Interviewer: The site on this target, an anti-sigma factor antagonist from Streptomyces, features a small polar serine beside a stretch of hydrophobic helical surface. The binder is a nanobody, numbered sequentially along its chain, not by an antibody scheme.

The target sequence is: MSPLKITVRGAATGPVVEISGDLDYSSATELRETLPTLALRPGGRLVLDLARMTFCDSSGITALIAARNHALDAGADMALAAVPAHTLRILHIVGLDQIFPLLPSSDSDSGSENAALS

The starting nanobody is: DVQLVESGGGLVQAGGSLGLSCAASGTITNILRMGWYRQAPGKQREMVATSLLGLLTDYADSAKGRFTISRDNAKNTVYLQMNSLKPEDTAVYYCNYLELIRGYTIPDYWGQGTQVTVSS

Structure prediction before any mutation:
Amino acid sequence: MSPLKITVRGAATGPVVEISGDLDYSSATELRETLPTLALRPGGRLVLDLARMTFCDSSGITALIAARNHALDAGADMALAAVPAHTLRILHIVGLDQIFPLLPSSDSDSGSENAALS
Amino acid sequence: DVQLVESGGGLVQAGGSLGLSCAASGTITNILRMGWYRQAPGKQREMVATSLLGLLTDYADSAKGRFTISRDNAKNTVYLQMNSLKPEDTAVYYCNYLELIRGYTIPDYWGQGTQVTVSS
């Protein structure tokens, strides 16, 4: 069991939320409670950096969808960065890889190209 | 062990309606997707409708506008309301649940099927 840890930092396009540990039934609420505290602007981008996320269950995936809806409600978009292979497989099986823009890293804004999942 | 049980099938005249339900016996804790599939004689099983996490629905083109998938979270039960039925909808209807298990195994479960017959 890896406790969830959330770290928020700024980037040129908007907030970057770094997630480490397990995003699951017992911890997904912490992510949801972080969303209203974010400084999102119309035309900006929320990035969830999943490089250190160790586990993601159905509650975790639901929280990722909630984060996207939050960004869209603010007039921003949302991307997932550095998605671990185990989570990417789940996203692909259920078709969510077509809904989330995927970035290789939160440190680079690949504004000219997204991870190609066309 | 988990078993899915469909109910609500039967014989109906063209233009009629039927409601199907599917309930799970046993414990399923992390359901990713619930869905309805059908198989007509001599054809392959095809998707009819799916509900992902209770948030996103998808329908086959043949079902859009006529069929509605819904769920009761308290009972882990999925429904398919079928309106304006046509003889071409005659098939065995199966429910399917996808679960996410620790260790990233994604088993799916299938019901035994319920017959829907639409007479002209």

How do they meet?

Designer: That serine, the target's S58, hydrogen bonds with binder N30 and touches binder L32 and L53. More binder leucines cover the nearby helices. All structures here are computed, and every effect I describe rests on a model's assessment of the predicted interface, with nothing measured.

Interviewer: Each round edits the best design so far, the parent sequence. What does L32W do?

Designer: Binder L32, in CDR1, rests against the target's S58 and V94. With tryptophan, the nanobody is predicted to bind far more weakly. No reliable bound arrangement emerges, perhaps because the double ring is too large for the space between them.

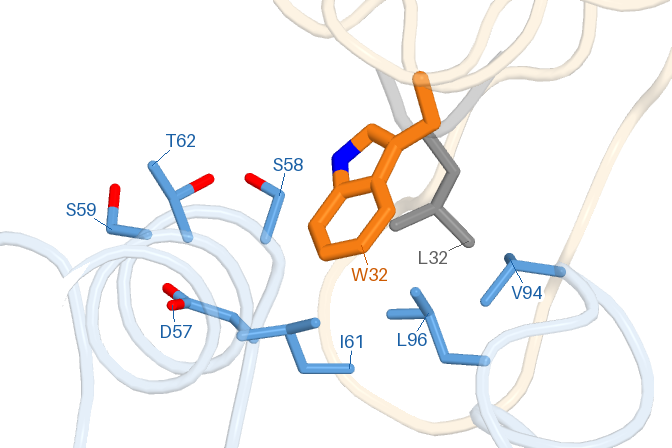
L32W near target S58, I61 and V94, with the old side chain gray, the new one orange and target residues blue. In every panel, a dashed line is a polar contact in that particular model; some don't hold up in repeat predictions, and the text doesn't count them.

Interviewer: What about L55A with Y104G?

Designer: L55 in CDR2 covers target T62 and I65, while Y104 in CDR3 leans on target H86. The modelled interaction gets much weaker, and the nanobody's placement becomes uncertain. Both edits remove packing surface, so either could be responsible.

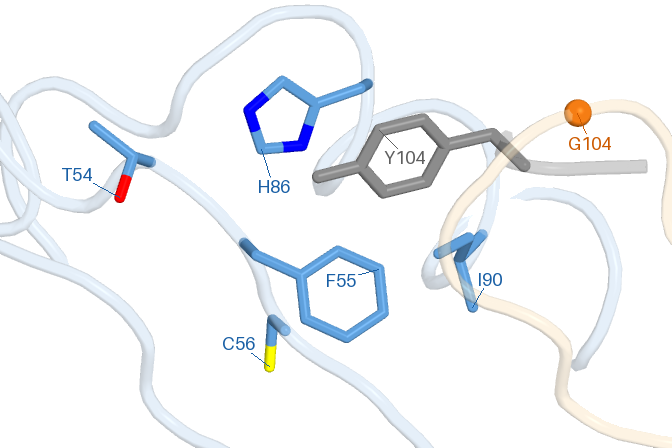
Y104G laid onto the parent's pose, near target F55, H86 and I90.

Interviewer: And T105Y with P107K?

Designer: Neither CDR3 residue has a steady contact with the target. The variant is predicted to bind more tightly and becomes the parent sequence. The new side chains make no lasting contact either, but binder N30 now packs against target S58 and adds a hydrogen bond to its backbone. A change in loop shape might settle the nanobody differently, though the contacts don't show how, or which edit matters.

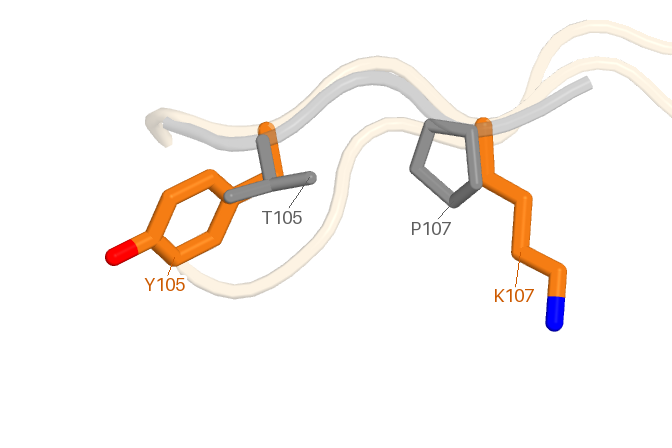
T105Y and P107K, with no target residue close enough to draw.

Interviewer: How do L55V, G103S and Y104G fare together?

Designer: L55 lies on target T62 and I65, and Y104 on H86. G103, in CDR3, only grazes target F55, C56, H86 and I90. Predicted binding is far weaker, with no dependable model of the complex. Valine keeps more bulk than alanine, but the tyrosine ring is missing again, and serine may also restrict the loop.

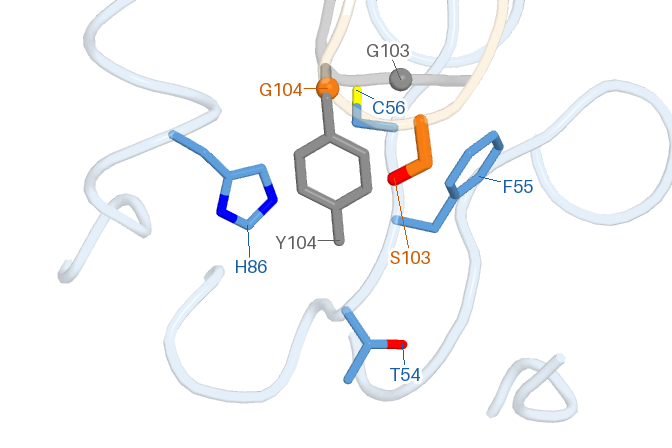
Y104G and G103S laid onto the parent's pose, near target F55, C56 and H86.

Interviewer: What happens with L53K alone?

Designer: L53, in CDR2, sits against target S58 and I61. Lysine makes the modelled interaction much weaker, and the nanobody finds no clear position. The likely cost is putting a charge against the target's isoleucine, where it would shed water without gaining a partner.

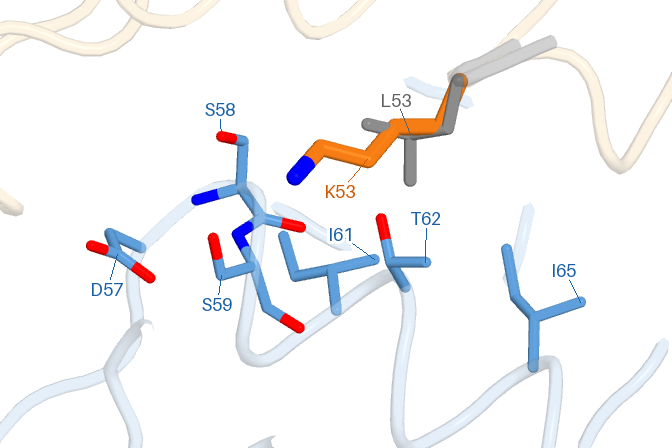
L53K laid onto the parent's pose, near target S58, I61 and T62.

Interviewer: Next are N30M, I31V and L53Y.

Designer: All three positions meet target S58. In CDR1, N30 hydrogen bonds to its side chain and backbone and I31 brushes it, while L53 spans it and I61. This variant is predicted to bind far more weakly, and its contacts can't be trusted. Methionine cannot reproduce asparagine's hydrogen bonding, and tyrosine may crowd the helix, but the effects aren't separable.

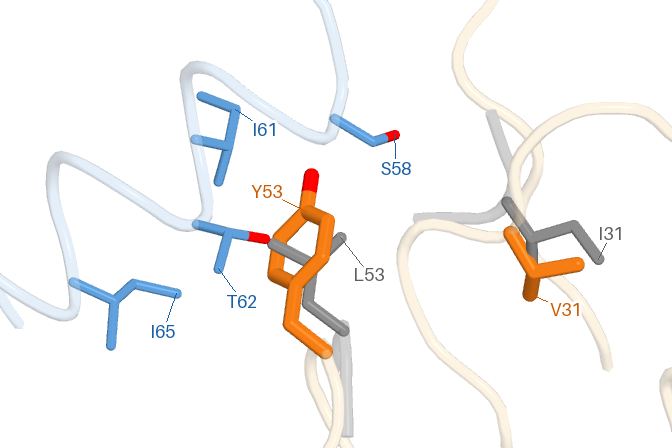
L53Y and I31V near target S58, I61, T62 and I65.

Interviewer: What of L52W, L100D and Y104F?

Designer: L52 in CDR2 touches target V94 and L96, L100 in CDR3 touches D57 and I90, and Y104 meets H86. The modelled interaction weakens sharply, leaving no convincing complex. Aspartate would bring a negative charge beside the target's D57, and tryptophan may not fit where leucine does. Losing the tyrosine hydroxyl could contribute too.

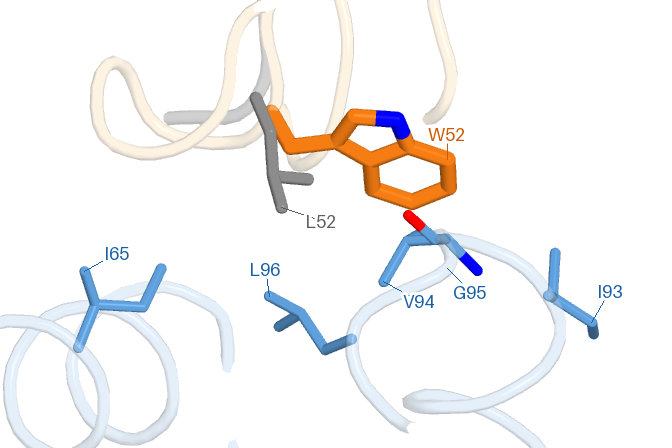
L52W laid onto the parent's pose, near target I93, V94 and L96.

Interviewer: And the round with L32H, L55M and R102M?

Designer: L32 contacts target S58 and V94, L55 contacts T62 and I65, and R102 in CDR3 just reaches target F55. Much weaker binding is predicted, with no settled arrangement. A polar histidine ring seems a poor partner for the target's valine, although either methionine could share the blame.

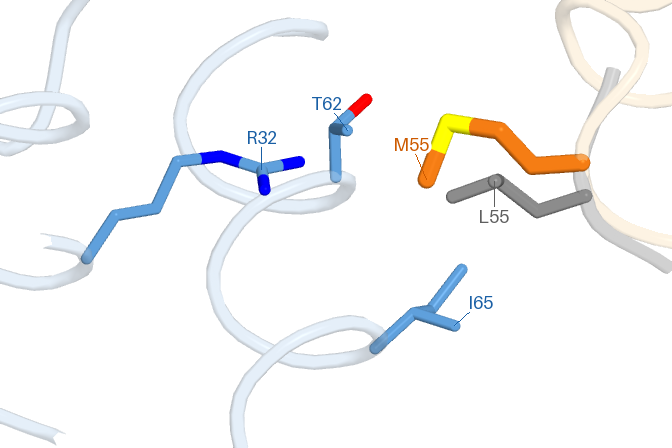
L55M laid onto the parent's pose, near target R32, T62 and I65.

Interviewer: How about L53F, L98E and Y104F?

Designer: L53 rests on target S58 and I61, and Y104 on H86, while L98 in CDR3 skims I93 and V94. The modelled interaction gets far weaker, and the binding geometry is unresolved. Glutamate would put a charge near hydrophobic side chains, and a ring at binder position 53 may be too broad. Y104F again comes with other edits, so its own effect is unknown.

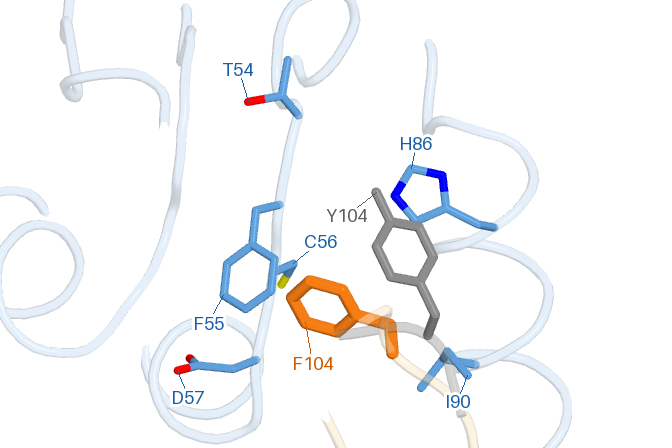
Y104F laid onto the parent's pose, near target F55, H86 and I90.

Interviewer: What does L32F do by itself?

Designer: It replaces the leucine lying between target S58 and V94. The nanobody is predicted to bind much more weakly and can't be placed with confidence. Phenylalanine is thoroughly hydrophobic, so the trouble is probably its size or flat shape.

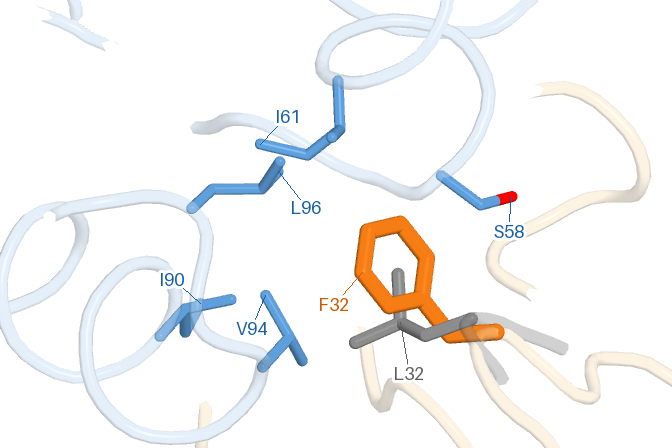
L32F near target S58, I61, I90 and V94.

Interviewer: And L32W combined with R102D and Y104R?

Designer: In the parent sequence, L32 meets target S58 and V94, R102 lightly touches F55, and Y104 lies against H86. The modelled interaction is far weaker, with no reliable fit. L32W already has that effect alone in the starting design, so it may be enough here, and the charge changes don't rescue it.

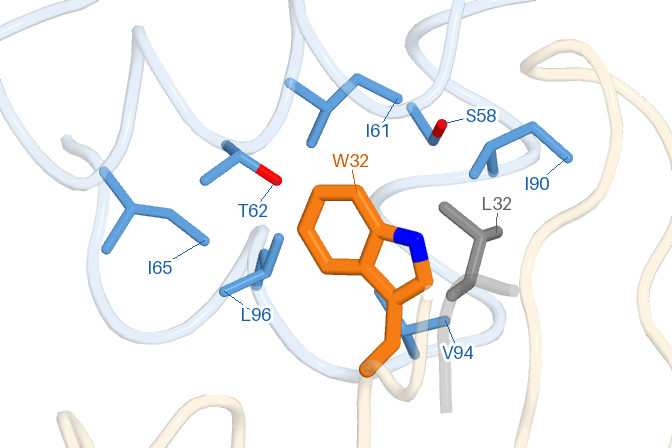
L32W near target S58, I61, V94 and L96.

Interviewer: What comes of L100P?

Designer: Binder L100 bridges the target's loop residue D57 and helix residue I90. With proline, predicted binding becomes much weaker and no clear complex forms. Proline has less reach and constrains the backbone, so it may both remove packing and bend CDR3.

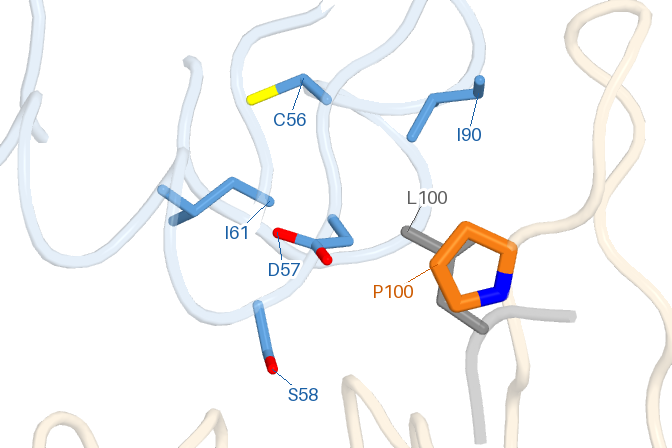
L100P near target C56, D57 and I90.

Interviewer: What about L55V and Y104G as a pair?

Designer: The leucine covers target T62 and I65, and the tyrosine H86. The pair is predicted to bind far more weakly, with its position uncertain. So G103S isn't needed for the earlier loss. Y104G recurs in these variants, but always with a shortened side chain at binder position 55, so I can't single it out.

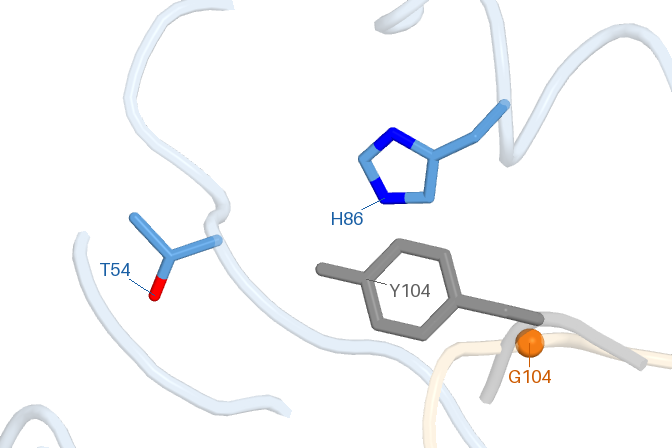
Y104G laid onto the parent's pose, near target T54 and H86.

Interviewer: Then come L56Y, D58N and E99Q in the binder.

Designer: L56 in CDR2 touches target I65. The binder's D58, in CDR2, and E99, in CDR3, have no stable contact. The modelled interaction gets stronger, and all three edits join the parent sequence. Y56 keeps target I65 and also reaches L96 and I99, while binder L55 loses target T62. Binder N58 and Q99 still make no steady contact. The tyrosine plausibly helps by covering more hydrophobic surface, though removing two negative charges may matter as well.

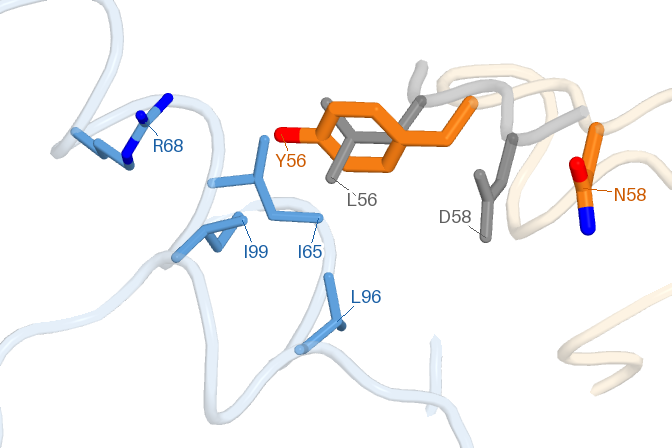
L56Y and D58N near target I65, R68, L96 and I99.

Interviewer: How does L32I with R102A compare?

Designer: L32 still sits on target S58 and V94, and R102 grazes F55. This variant is predicted to bind much more weakly than the new parent sequence. Isoleucine touches the same residues and alanine still grazes F55, so the contacts don't explain it. Branching nearer the backbone might spoil the fit at position 32, or the arginine might matter indirectly.

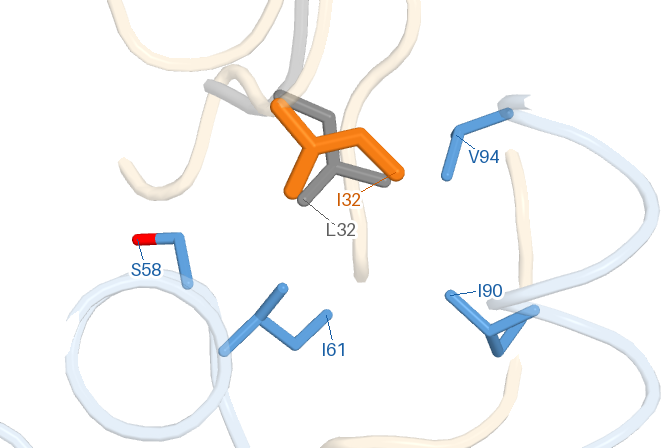
L32I near target S58, I61, I90 and V94.

Interviewer: What about L55I, Y56H and L100G?

Designer: L55 touches target I65, Y56 spans I65, L96 and I99, and L100 lies on D57 and I90. The modelled interaction becomes far weaker, with no trustworthy arrangement. Glycine removes a side chain, and histidine is smaller and more polar than tyrosine, so packing probably suffers in both loops.

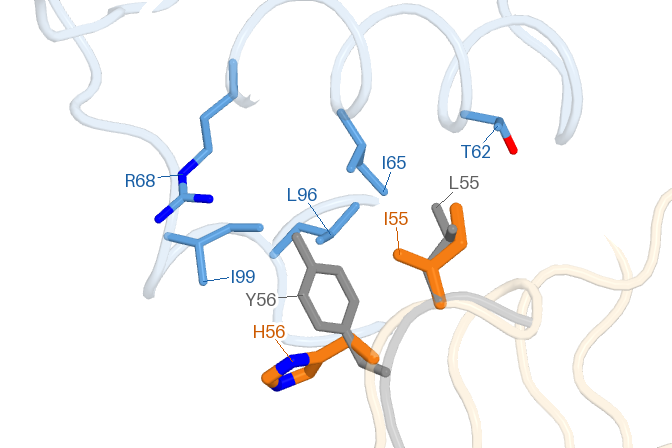
Y56H and L55I near target T62, I65, L96 and I99.

Interviewer: And L53H alone?

Designer: L53 nestles against target S58 and I61. With histidine, the nanobody is predicted to bind far more weakly. H53 holds no steady contact, and binder N30 loses its hydrogen bond to the S58 backbone. Binder L32 gains target I61, and the backbone of L55 hydrogen bonds to target N69, but these apparently don't compensate. I infer that the leucine helps seat the binder around the serine.

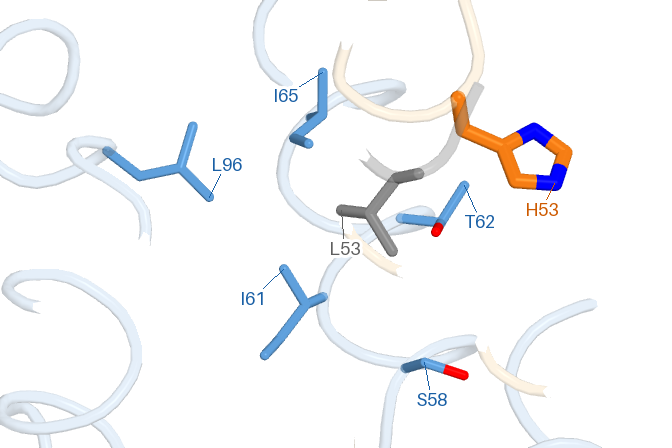
L53H near target S58, I61, T62 and I65.

Interviewer: What does I106V do?

Designer: In the parent sequence, I106 in CDR3 contacts target I90 and I93. The modelled interaction gets stronger, and the edit is kept. Valine retains only I93, so added contact at this position isn't the explanation. Being a carbon smaller may let the loop sit more comfortably against the helix.

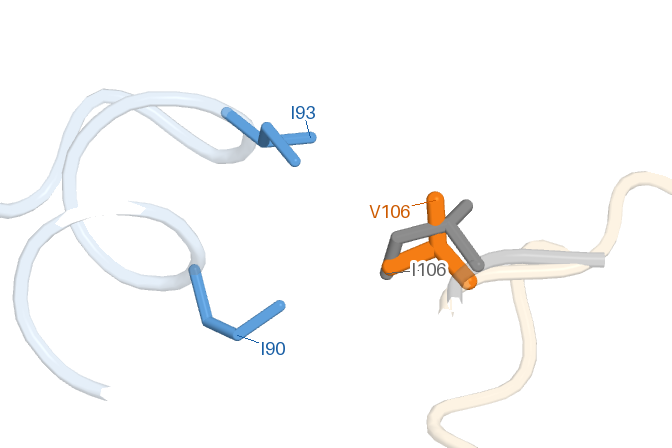
I106V near target I90 and I93.

Interviewer: Which design comes out best overall?

Designer: The one carrying L56Y, D58N, E99Q, T105Y, I106V and P107K. It is predicted to bind far more tightly than the start, with a confidently modelled interface.

Its sequence is: DVQLVESGGGLVQAGGSLGLSCAASGTITNILRMGWYRQAPGKQREMVATSLLGLYTNYADSAKGRFTISRDNAKNTVYLQMNSLKPEDTAVYYCNYLQLIRGYYVKDYWGQGTQVTVSS

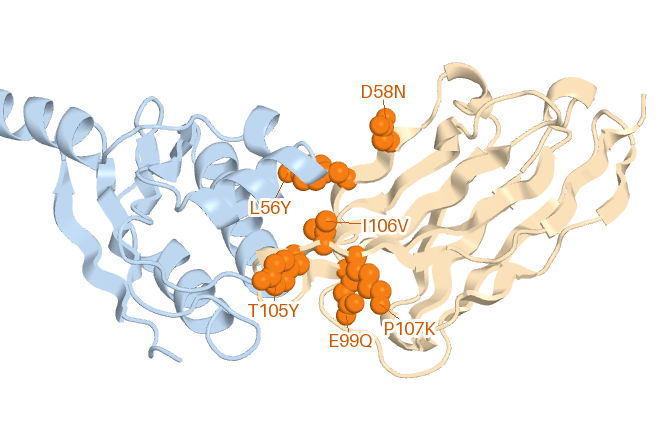
The whole final complex, with the target pale blue, the binder pale orange and side chains that differ from the start as orange spheres.

Interviewer: So what does this target want from a binder?

Designer: The predictions favor a polar anchor surrounded by leucines. Binder N30 hydrogen bonds to the side chain and backbone of target S58. L32 and L53 flank that serine and reach target V94 and I61 respectively, while L100 covers D57 and I90. Single edits support keeping those three leucines. L52 on target V94 and L96, L55 on I65, and Y104 on H86, with a backbone hydrogen bond to R89, also carry the interface, though they, like N30, change only in combinations.

The favored design also has a tyrosine at binder position 56, across target I65, L96 and I99, and a compact valine at 106 against I93. Positions without direct contact deserve attention too, as T105Y with P107K suggests. The predictions argue against large rings at 32, charged or polar side chains at 53, proline at 100, and trimming 55 and 104 together.